Q: The target is a DUF2190 family protein from Leptospira: MAKIIIDPQPGEEPQAQVTAPVGGLVKGQVIKSGNILYAAYAYGKAGETVTAHLEAIKAFGTKSNPADVFAQFDTLYWAGDGSGLTKTASGNTKCGIALEASAANETEVRFRFNGLLGI

The starting design is a 68-residue minibinder: QNDLPRNPDGTPSDEDLAAFIREQATIGKGFKSGSTREDLIEMRKFFQDNYGAKHSALIDRVMDEYLQ

In silico complex, binder last:
């Protein structure tokens, strides 16, 4: 599955406690809950309370298509099928901006994550 | 929720679980912040905690491919 892995920063970043669903939560797993996205900050067994990030100043995210080329400061969306980050807005959830370019041979992008943009 | 296919009893097949484990281990190795031995050890614990009741030996066998 595609992931968002938080690169921890000094200070407070918005978090929530979530209940791990059937099958548990994989660290970095992204869930759309209503109008928001969260990224699991730890592994969790089904039914456990897991800390999740709602935002992160720095994160790494899986690209939906590894061959996509992202420029620095491209607006990024989480794909509706959960396959990862895309530049395509239609049918997808805005969730941040690229902090660095991501070349066609890179499977991930460093970006600023914001899971709260749908409220 | 993950996209792991499940039998009617809620458990995945050996083949589907093995493929899912390999996908997760490979993605973890591709991340600049996340492809460490410590992450693979945590990942094995996750699979044992969630799937170990029926698939314990399979999980260990597949995870050993990455924990060399």
């Amino acid at each position: 599955m595609a992931k968002i892995i938080i690169d921890p920063q000094p200070g407070e970043e918005p978090q929530a406690q979530v209940t791990a669903p059937v099958g548990g939560l994989v660290k970095g797993q992204v869930i759309k809950s209503g109008n928001i996205l969260y990224a699991a900050y730890a592994y969790g067994k089904a039914g456990e309370t897991v800390t999740a990030h709602l935002e992160a100043i720095k994160a790494f995210g899986t690209k939906s298509n590894p061959a996509d080329v992202f420029a620095q400061f491209d607006t990024l969306y989480w794909a509706g099928d959960g396959s990862g980050l895309t530049k395509t807005a239609s049918g997808n959830t805005k969730c941040g901006i690229a902090l660095e370019a991501s070349a066609a041979n890179e499977t991930e992008v460093r970006f600023r994550f914001n899971g709260l943009l749908g409220i | 929720q993950n996209d792991l296919p499940r039998n009617p009893d809620g458990t995945p097949s050996d083949e589907d679980l093995a493929a899912f484990i390999r996908e997760q281990a490979t993605i973890g190795k591709g991340f600049k912040s996340g492809s460490t031995r410590e992450d693979l050890i945590e990942m094995r614990k996750f699979f044992q905690d969630n799937y170990g009741a029926k698939h314990s030996a399979l999980i260990d066998r597949v995870m050993d491919e990455y924990l060399q």

How does it sit?

A: All structures and binding outcomes here are computed predictions, not measurements. The binder's first helix lies against target Met1 and Lys3, and the following loop sets Phe31 against target Ile5 and Phe60. From the second helix, Phe46 rests on target Gly24, Leu25, Val26 and Tyr43, while Asp39 and Glu42 pair with target Lys27.

Q: What does Ala18→Glu/Ile27→Glu/Ser33→Gly do to the binder?

A: In the first helix, Ala18 has no lasting contact and Ile27 leans on target Lys3; loop residue Ser33 touches target Phe60. Predicted binding is improved, and this mutant becomes the parent sequence. Glu27 forms a salt bridge with Lys3, while Glu18 and Gly33 have no steady partner. Charge pairing may help, though no substitution is tested alone.

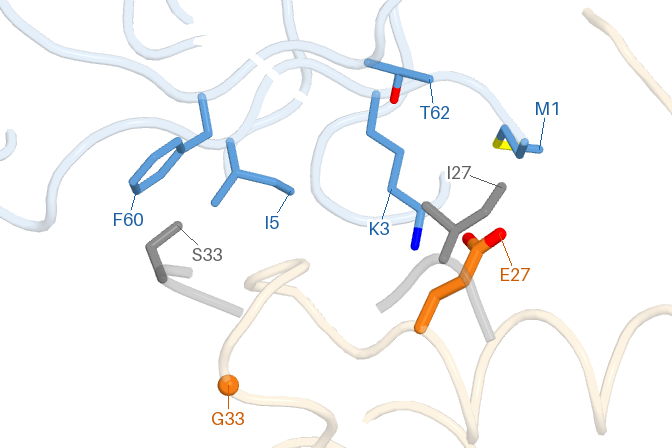
Ile27→Glu/Ser33→Gly near target Lys3 and Phe60, with old side chains gray, new ones orange and target residues blue. Dashes in these pictures mark polar contacts in a single prediction; the text follows the consensus of the predictions, so the two can differ.

Q: And Asp3→Asn/Gln24→Leu?

A: Loop residue Asp3 has no regular contact, and Gln24, in the first helix, hydrogen-bonds to target Lys3. The mutant is a better predicted binder and is carried forward. Asn3 stays free, Leu24 meets target Val26, and binder Asn50 gains a hydrogen bond to the target's Gly44 backbone. Leucine plausibly suits the nonpolar valine.

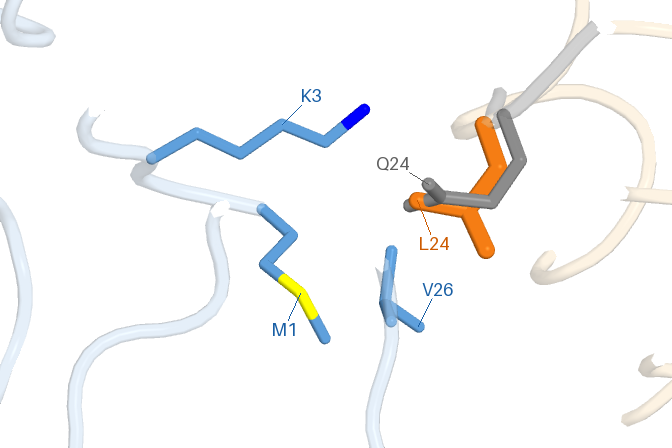
Gln24→Leu with target Met1, Lys3 and Val26.

Q: What about Glu27→Gln/Phe46→Trp?

A: Glu27 now lies against target Met1 and hydrogen-bonds to its backbone; Phe46 covers target Gly24 to Val26 and Tyr43. Predicted binding is greatly reduced, with no reliable pose. Tryptophan may be too bulky there, or the lost charge may matter.

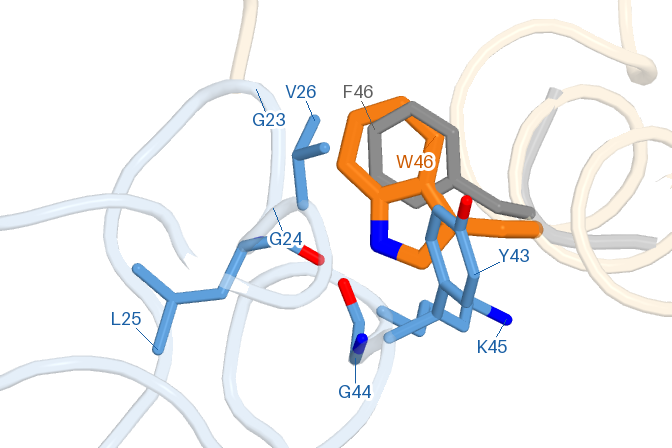
Phe46→Trp overlaid on the parent's pose, by target Val26 and Tyr43.

Q: How does Asn2→Leu/Leu24→Ile/Lys32→Ser fare?

A: Asn2, in the opening loop, touches target Met1 and hydrogen-bonds to target Gln29 and the Gly23 backbone. Leu24 meets target Val26, and loop residue Lys32 contacts target Phe60 and Glu108 and pairs with Glu106. This is a much poorer predicted binder. Leu2 disengages, Ser32 keeps Phe60 and Glu108 but lacks the salt bridge, and binder Asn50 loses its hydrogen bond. These polar losses probably outweigh gains such as Ile24 reaching Met1.

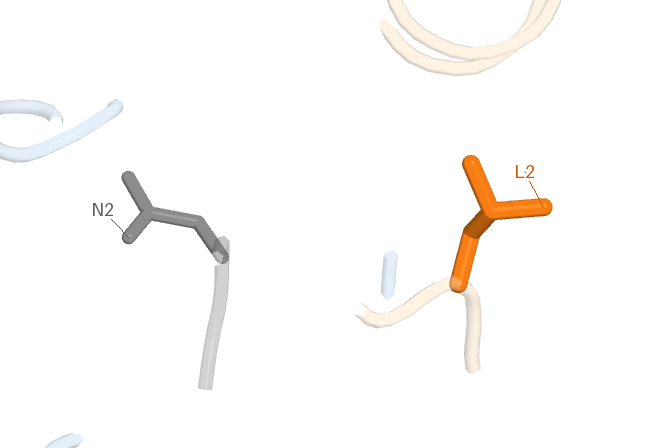
Asn2→Leu, with the old binder overlaid on the new pose.

Q: And Asn2→Glu/Tyr51→Gln?

A: Asn2 bonds to target Gly23 and Gln29, while Tyr51, in the second helix, only grazes Gly23. Predicted binding is sharply reduced, and the mutant cannot be placed with confidence. Glutamate's side chain cannot donate a hydrogen bond as asparagine's does, which may contribute.

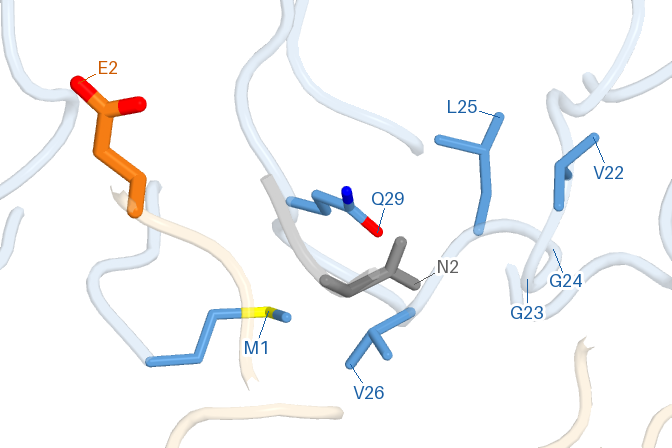
Asn2→Glu overlaid on the parent's pose, by target Gly23 and Gln29.

Q: What happens with Phe20→Arg/Glu27→Leu/Tyr51→Met?

A: Phe20 and Glu27 hold target Met1 from the first helix, and Tyr51 brushes target Gly23. The result is a far poorer predicted binder with no dependable pose. Losing both an aromatic ring and a hydrogen-bonding group around Met1 is a possible cause.

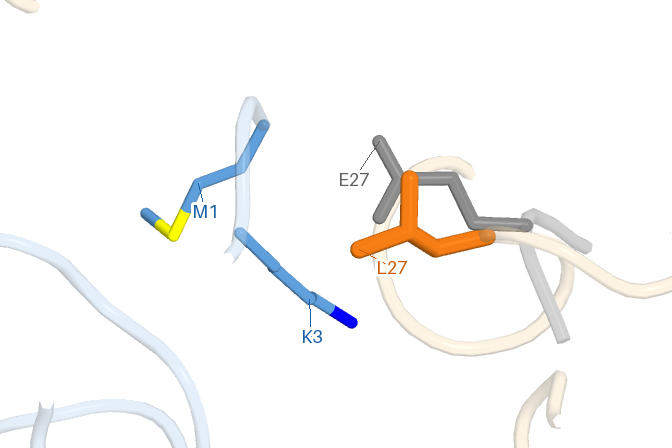
Glu27→Leu overlaid on the parent's pose, by target Met1 and Lys3.

Q: And Asp39→Thr/Asp49→Asn?

A: In the second helix, Asp39 pairs with target Lys27 and hydrogen-bonds to Tyr43, while Asp49 lies against target Lys45. Predicted binding is heavily reduced, leaving the placement uncertain. Both substitutions remove a negative charge beside a target lysine, which likely costs attraction.

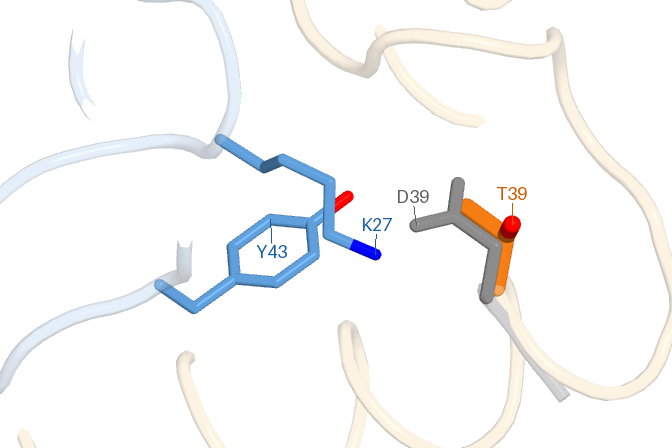
Asp39→Thr overlaid on the parent's pose, by target Lys27 and Tyr43.

Q: What about Gly28→Ser/Gly34→Gln?

A: Neither Gly28, in the first helix, nor Gly34, in the following loop, has a steady contact. Predicted binding is greatly improved, making this the parent sequence. Gln34 rests on target Ile5 and Ser28 skims target Lys3, although binder Lys32 stops packing against target Glu108. The added contact may help, and replacing flexible glycines may steady the backbone around binder Phe31.

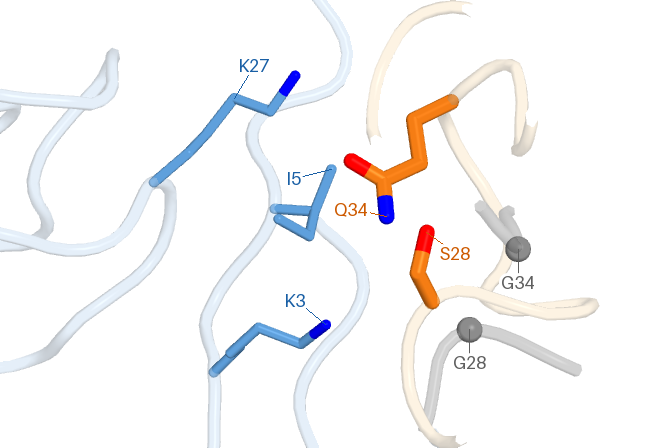
Gly28→Ser/Gly34→Gln by target Lys3, Ile5 and Lys27, with the old binder overlaid on the new pose.

Q: How does Glu23→Ile/Asp49→Gln fare?

A: Glu23, in the first helix, hydrogen-bonds to the target's Met1 backbone, and Asp49 touches target Lys45. The mutant is a much poorer predicted binder, without a trustworthy pose. Isoleucine's side chain cannot make that bond, though losing either acid could be responsible.

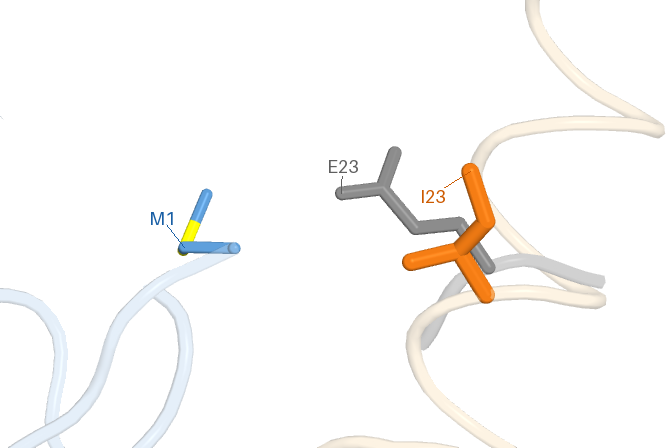
Glu23→Ile overlaid on the parent's pose, by target Met1.

Q: And Asn2→Trp/Phe46→Arg/Asn50→Leu?

A: Asn2 bonds to the target backbone at Gly23, and second-helix Asn50 does so at Gly44 and Ala46. Phe46 covers the patch around target Val26. Predicted binding is severely reduced, and no clear pose emerges. Removing both amides while putting a charge on a nonpolar patch offers several possible causes.

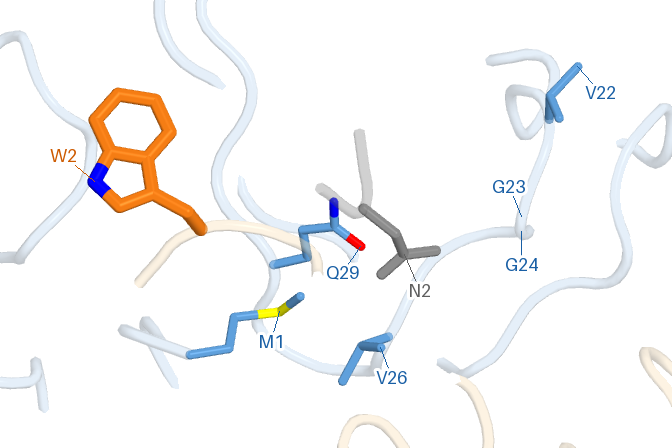
Asn2→Trp overlaid on the parent's pose, by target Gly23 and Gln29.

Q: What does Glu27→Asp/Met43→Ile/Phe46→Glu do?

A: Glu27 holds target Met1, while Met43 and Phe46 both lean on target Tyr43 from the second helix. This is a far poorer predicted binder, with no convincing placement. Every mutant replacing Phe46 fares badly, suggesting that its ring fits the patch, but each carries other substitutions too.

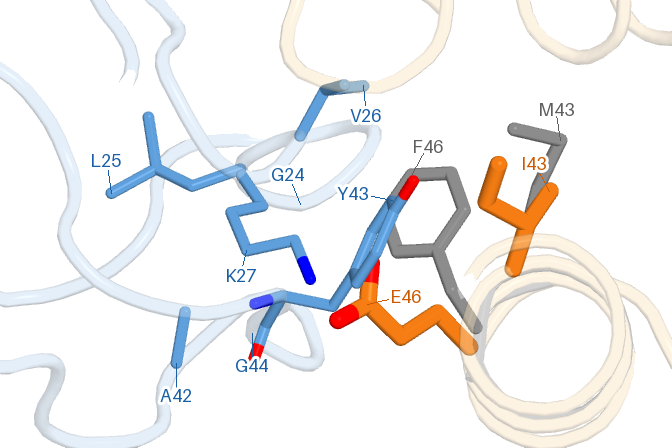
Met43→Ile/Phe46→Glu overlaid on the parent's pose, by target Val26 and Tyr43.

Q: And Glu23→Pro/Ser28→Ala/Asn50→Ile?

A: Glu23 bonds to the target backbone at Met1, and Asn50 at Gly44 and Ala46; Ser28 skims target Lys3. Predicted binding is strongly reduced. Ala28 still skims Lys3 and Ile50 touches target Lys45, but those backbone bonds vanish, and binder Phe20 leaves Met1. The lost bonds probably matter, and proline may distort the first helix.

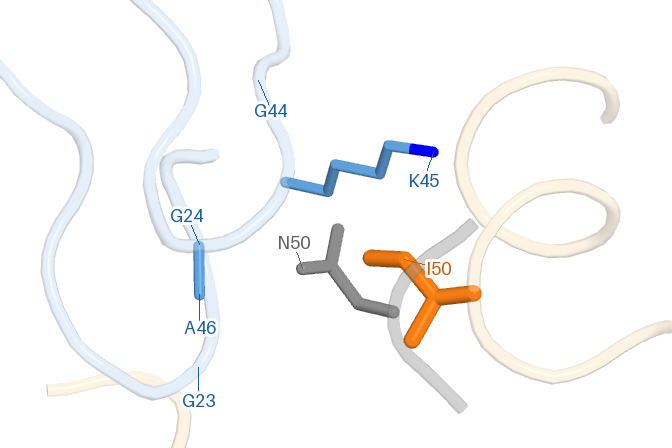
Asn50→Ile with target Gly44, Lys45 and Ala46.

Q: What about Arg6→His/Phe31→Tyr/Tyr51→Trp?

A: Loop residue Arg6 grazes target Val22 and Gly23, Tyr51 grazes Gly23, and Phe31 nestles among target Lys3, Ile5, Phe60 and Glu108. The mutant is a much poorer predicted binder. His6 has no steady partner and binder Glu27 stops packing against target Met1, yet Trp51 settles on Gly23 and Tyr31 hydrogen-bonds to target Lys3, Phe60 and Thr62. The contacts do not readily explain so large a drop.

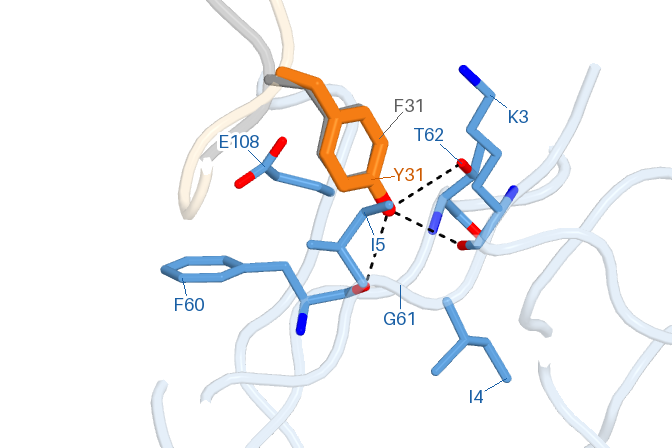
Phe31→Tyr with target Lys3, Ile5, Phe60 and Thr62.

Q: And Ser28→Lys/Phe31→Tyr/Glu42→His?

A: Ser28 lies near target Lys3, Phe31 sits against target Ile5 and Phe60, and Glu42 pairs with target Lys27 and touches Tyr43. Predicted binding is greatly reduced, with the pose unresolved. Tyrosine again comes under suspicion, but Lys28 may repel Lys3, and histidine probably forfeits the salt bridge.

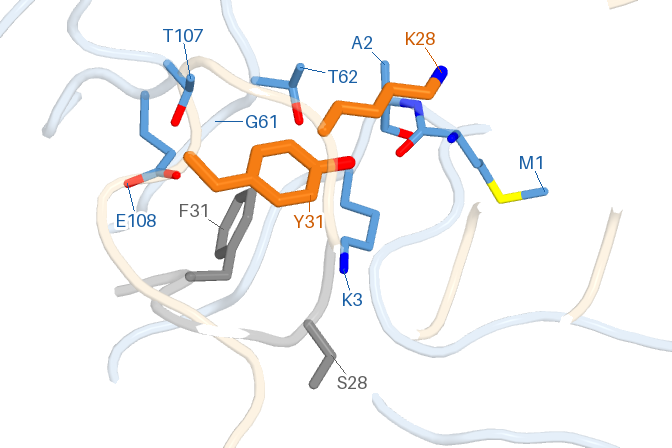
Ser28→Lys/Phe31→Tyr overlaid on the parent's pose, by target Lys3, Thr62 and Glu108.

Q: How does Glu27→Asp/Asp39→Glu/Tyr66→Phe fare?

A: Glu27 holds target Met1, Asp39 engages target Lys27 and Tyr43, and second-helix Tyr66 has no lasting contact. Predicted binding is reduced. Glu39 keeps the same partners and Phe66 stays free, while Asp27 bonds to Met1 without lying against it. Binder Ser28 and Gln34 gain hydrogen bonds to target Lys3, but binder Gln1 loses its bond to target Gln29. Side-chain length may matter even when charge is preserved.

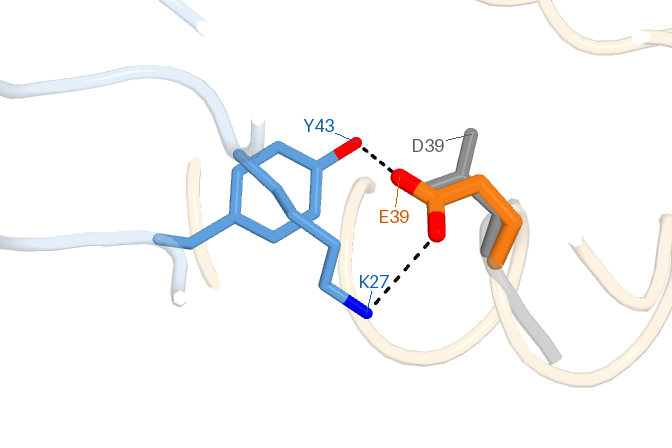
Asp39→Glu with target Lys27 and Tyr43.

Q: What happens with Lys32→Glu/Gln34→Lys/Asp39→Gln?

A: Lys32 touches target Phe60 and pairs with Glu106, Gln34 rests on target Ile5, and Asp39 engages target Lys27 and Tyr43. This is a far poorer predicted binder, lacking a reliable pose. Both salt bridges are presumably lost, and Glu32 may repel Glu106.

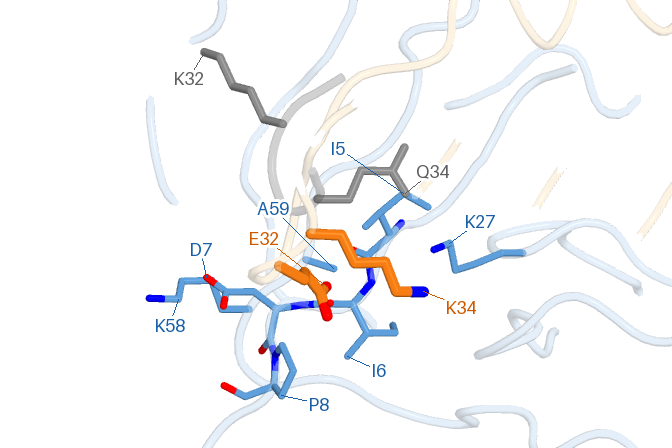
Lys32→Glu/Gln34→Lys overlaid on the parent's pose, by target Ile5, Lys27 and Lys58.

Q: Which design comes out best?

A: It carries Asp3→Asn/Ala18→Glu/Gln24→Leu/Ile27→Glu/Gly28→Ser/Ser33→Gly/Gly34→Gln: QNNLPRNPDGTPSDEDLEAFIRELATESKGFKGQSTREDLIEMRKFFQDNYGAKHSALIDRVMDEYLQ

Its predicted binding is greatly improved over the start, and its interface is modelled with confidence.

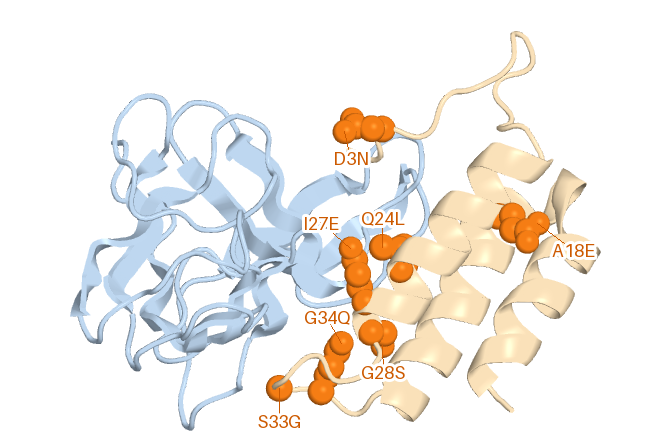
The final complex, target pale blue and binder pale orange, with side chains that differ from the start as orange spheres.

Q: What does this target want from a binder?

A: Because substitutions come in groups, individual preferences are inferences. The predictions favor phenylalanine at binder positions 31 and 46, against target Ile5 and Phe60 and against Val26 and Tyr43 respectively. Nonpolar Phe20, Leu24 and Met43 support them, and Ser28 with Gln34 is preferred to glycines.

They also favor matched charges: binder Asp39 and Glu42 at target Lys27, Asp49 near target Lys45, and Lys32 at target Glu106. Binder Glu23, Glu27, Asn2 and Asn50 supply acids and amides that hydrogen-bond to the target's backbone. The predictions argue against removing or reversing those charges, making the backbone-bonding residues nonpolar, and replacing Phe31 or Phe46 with the larger or charged side chains tried here.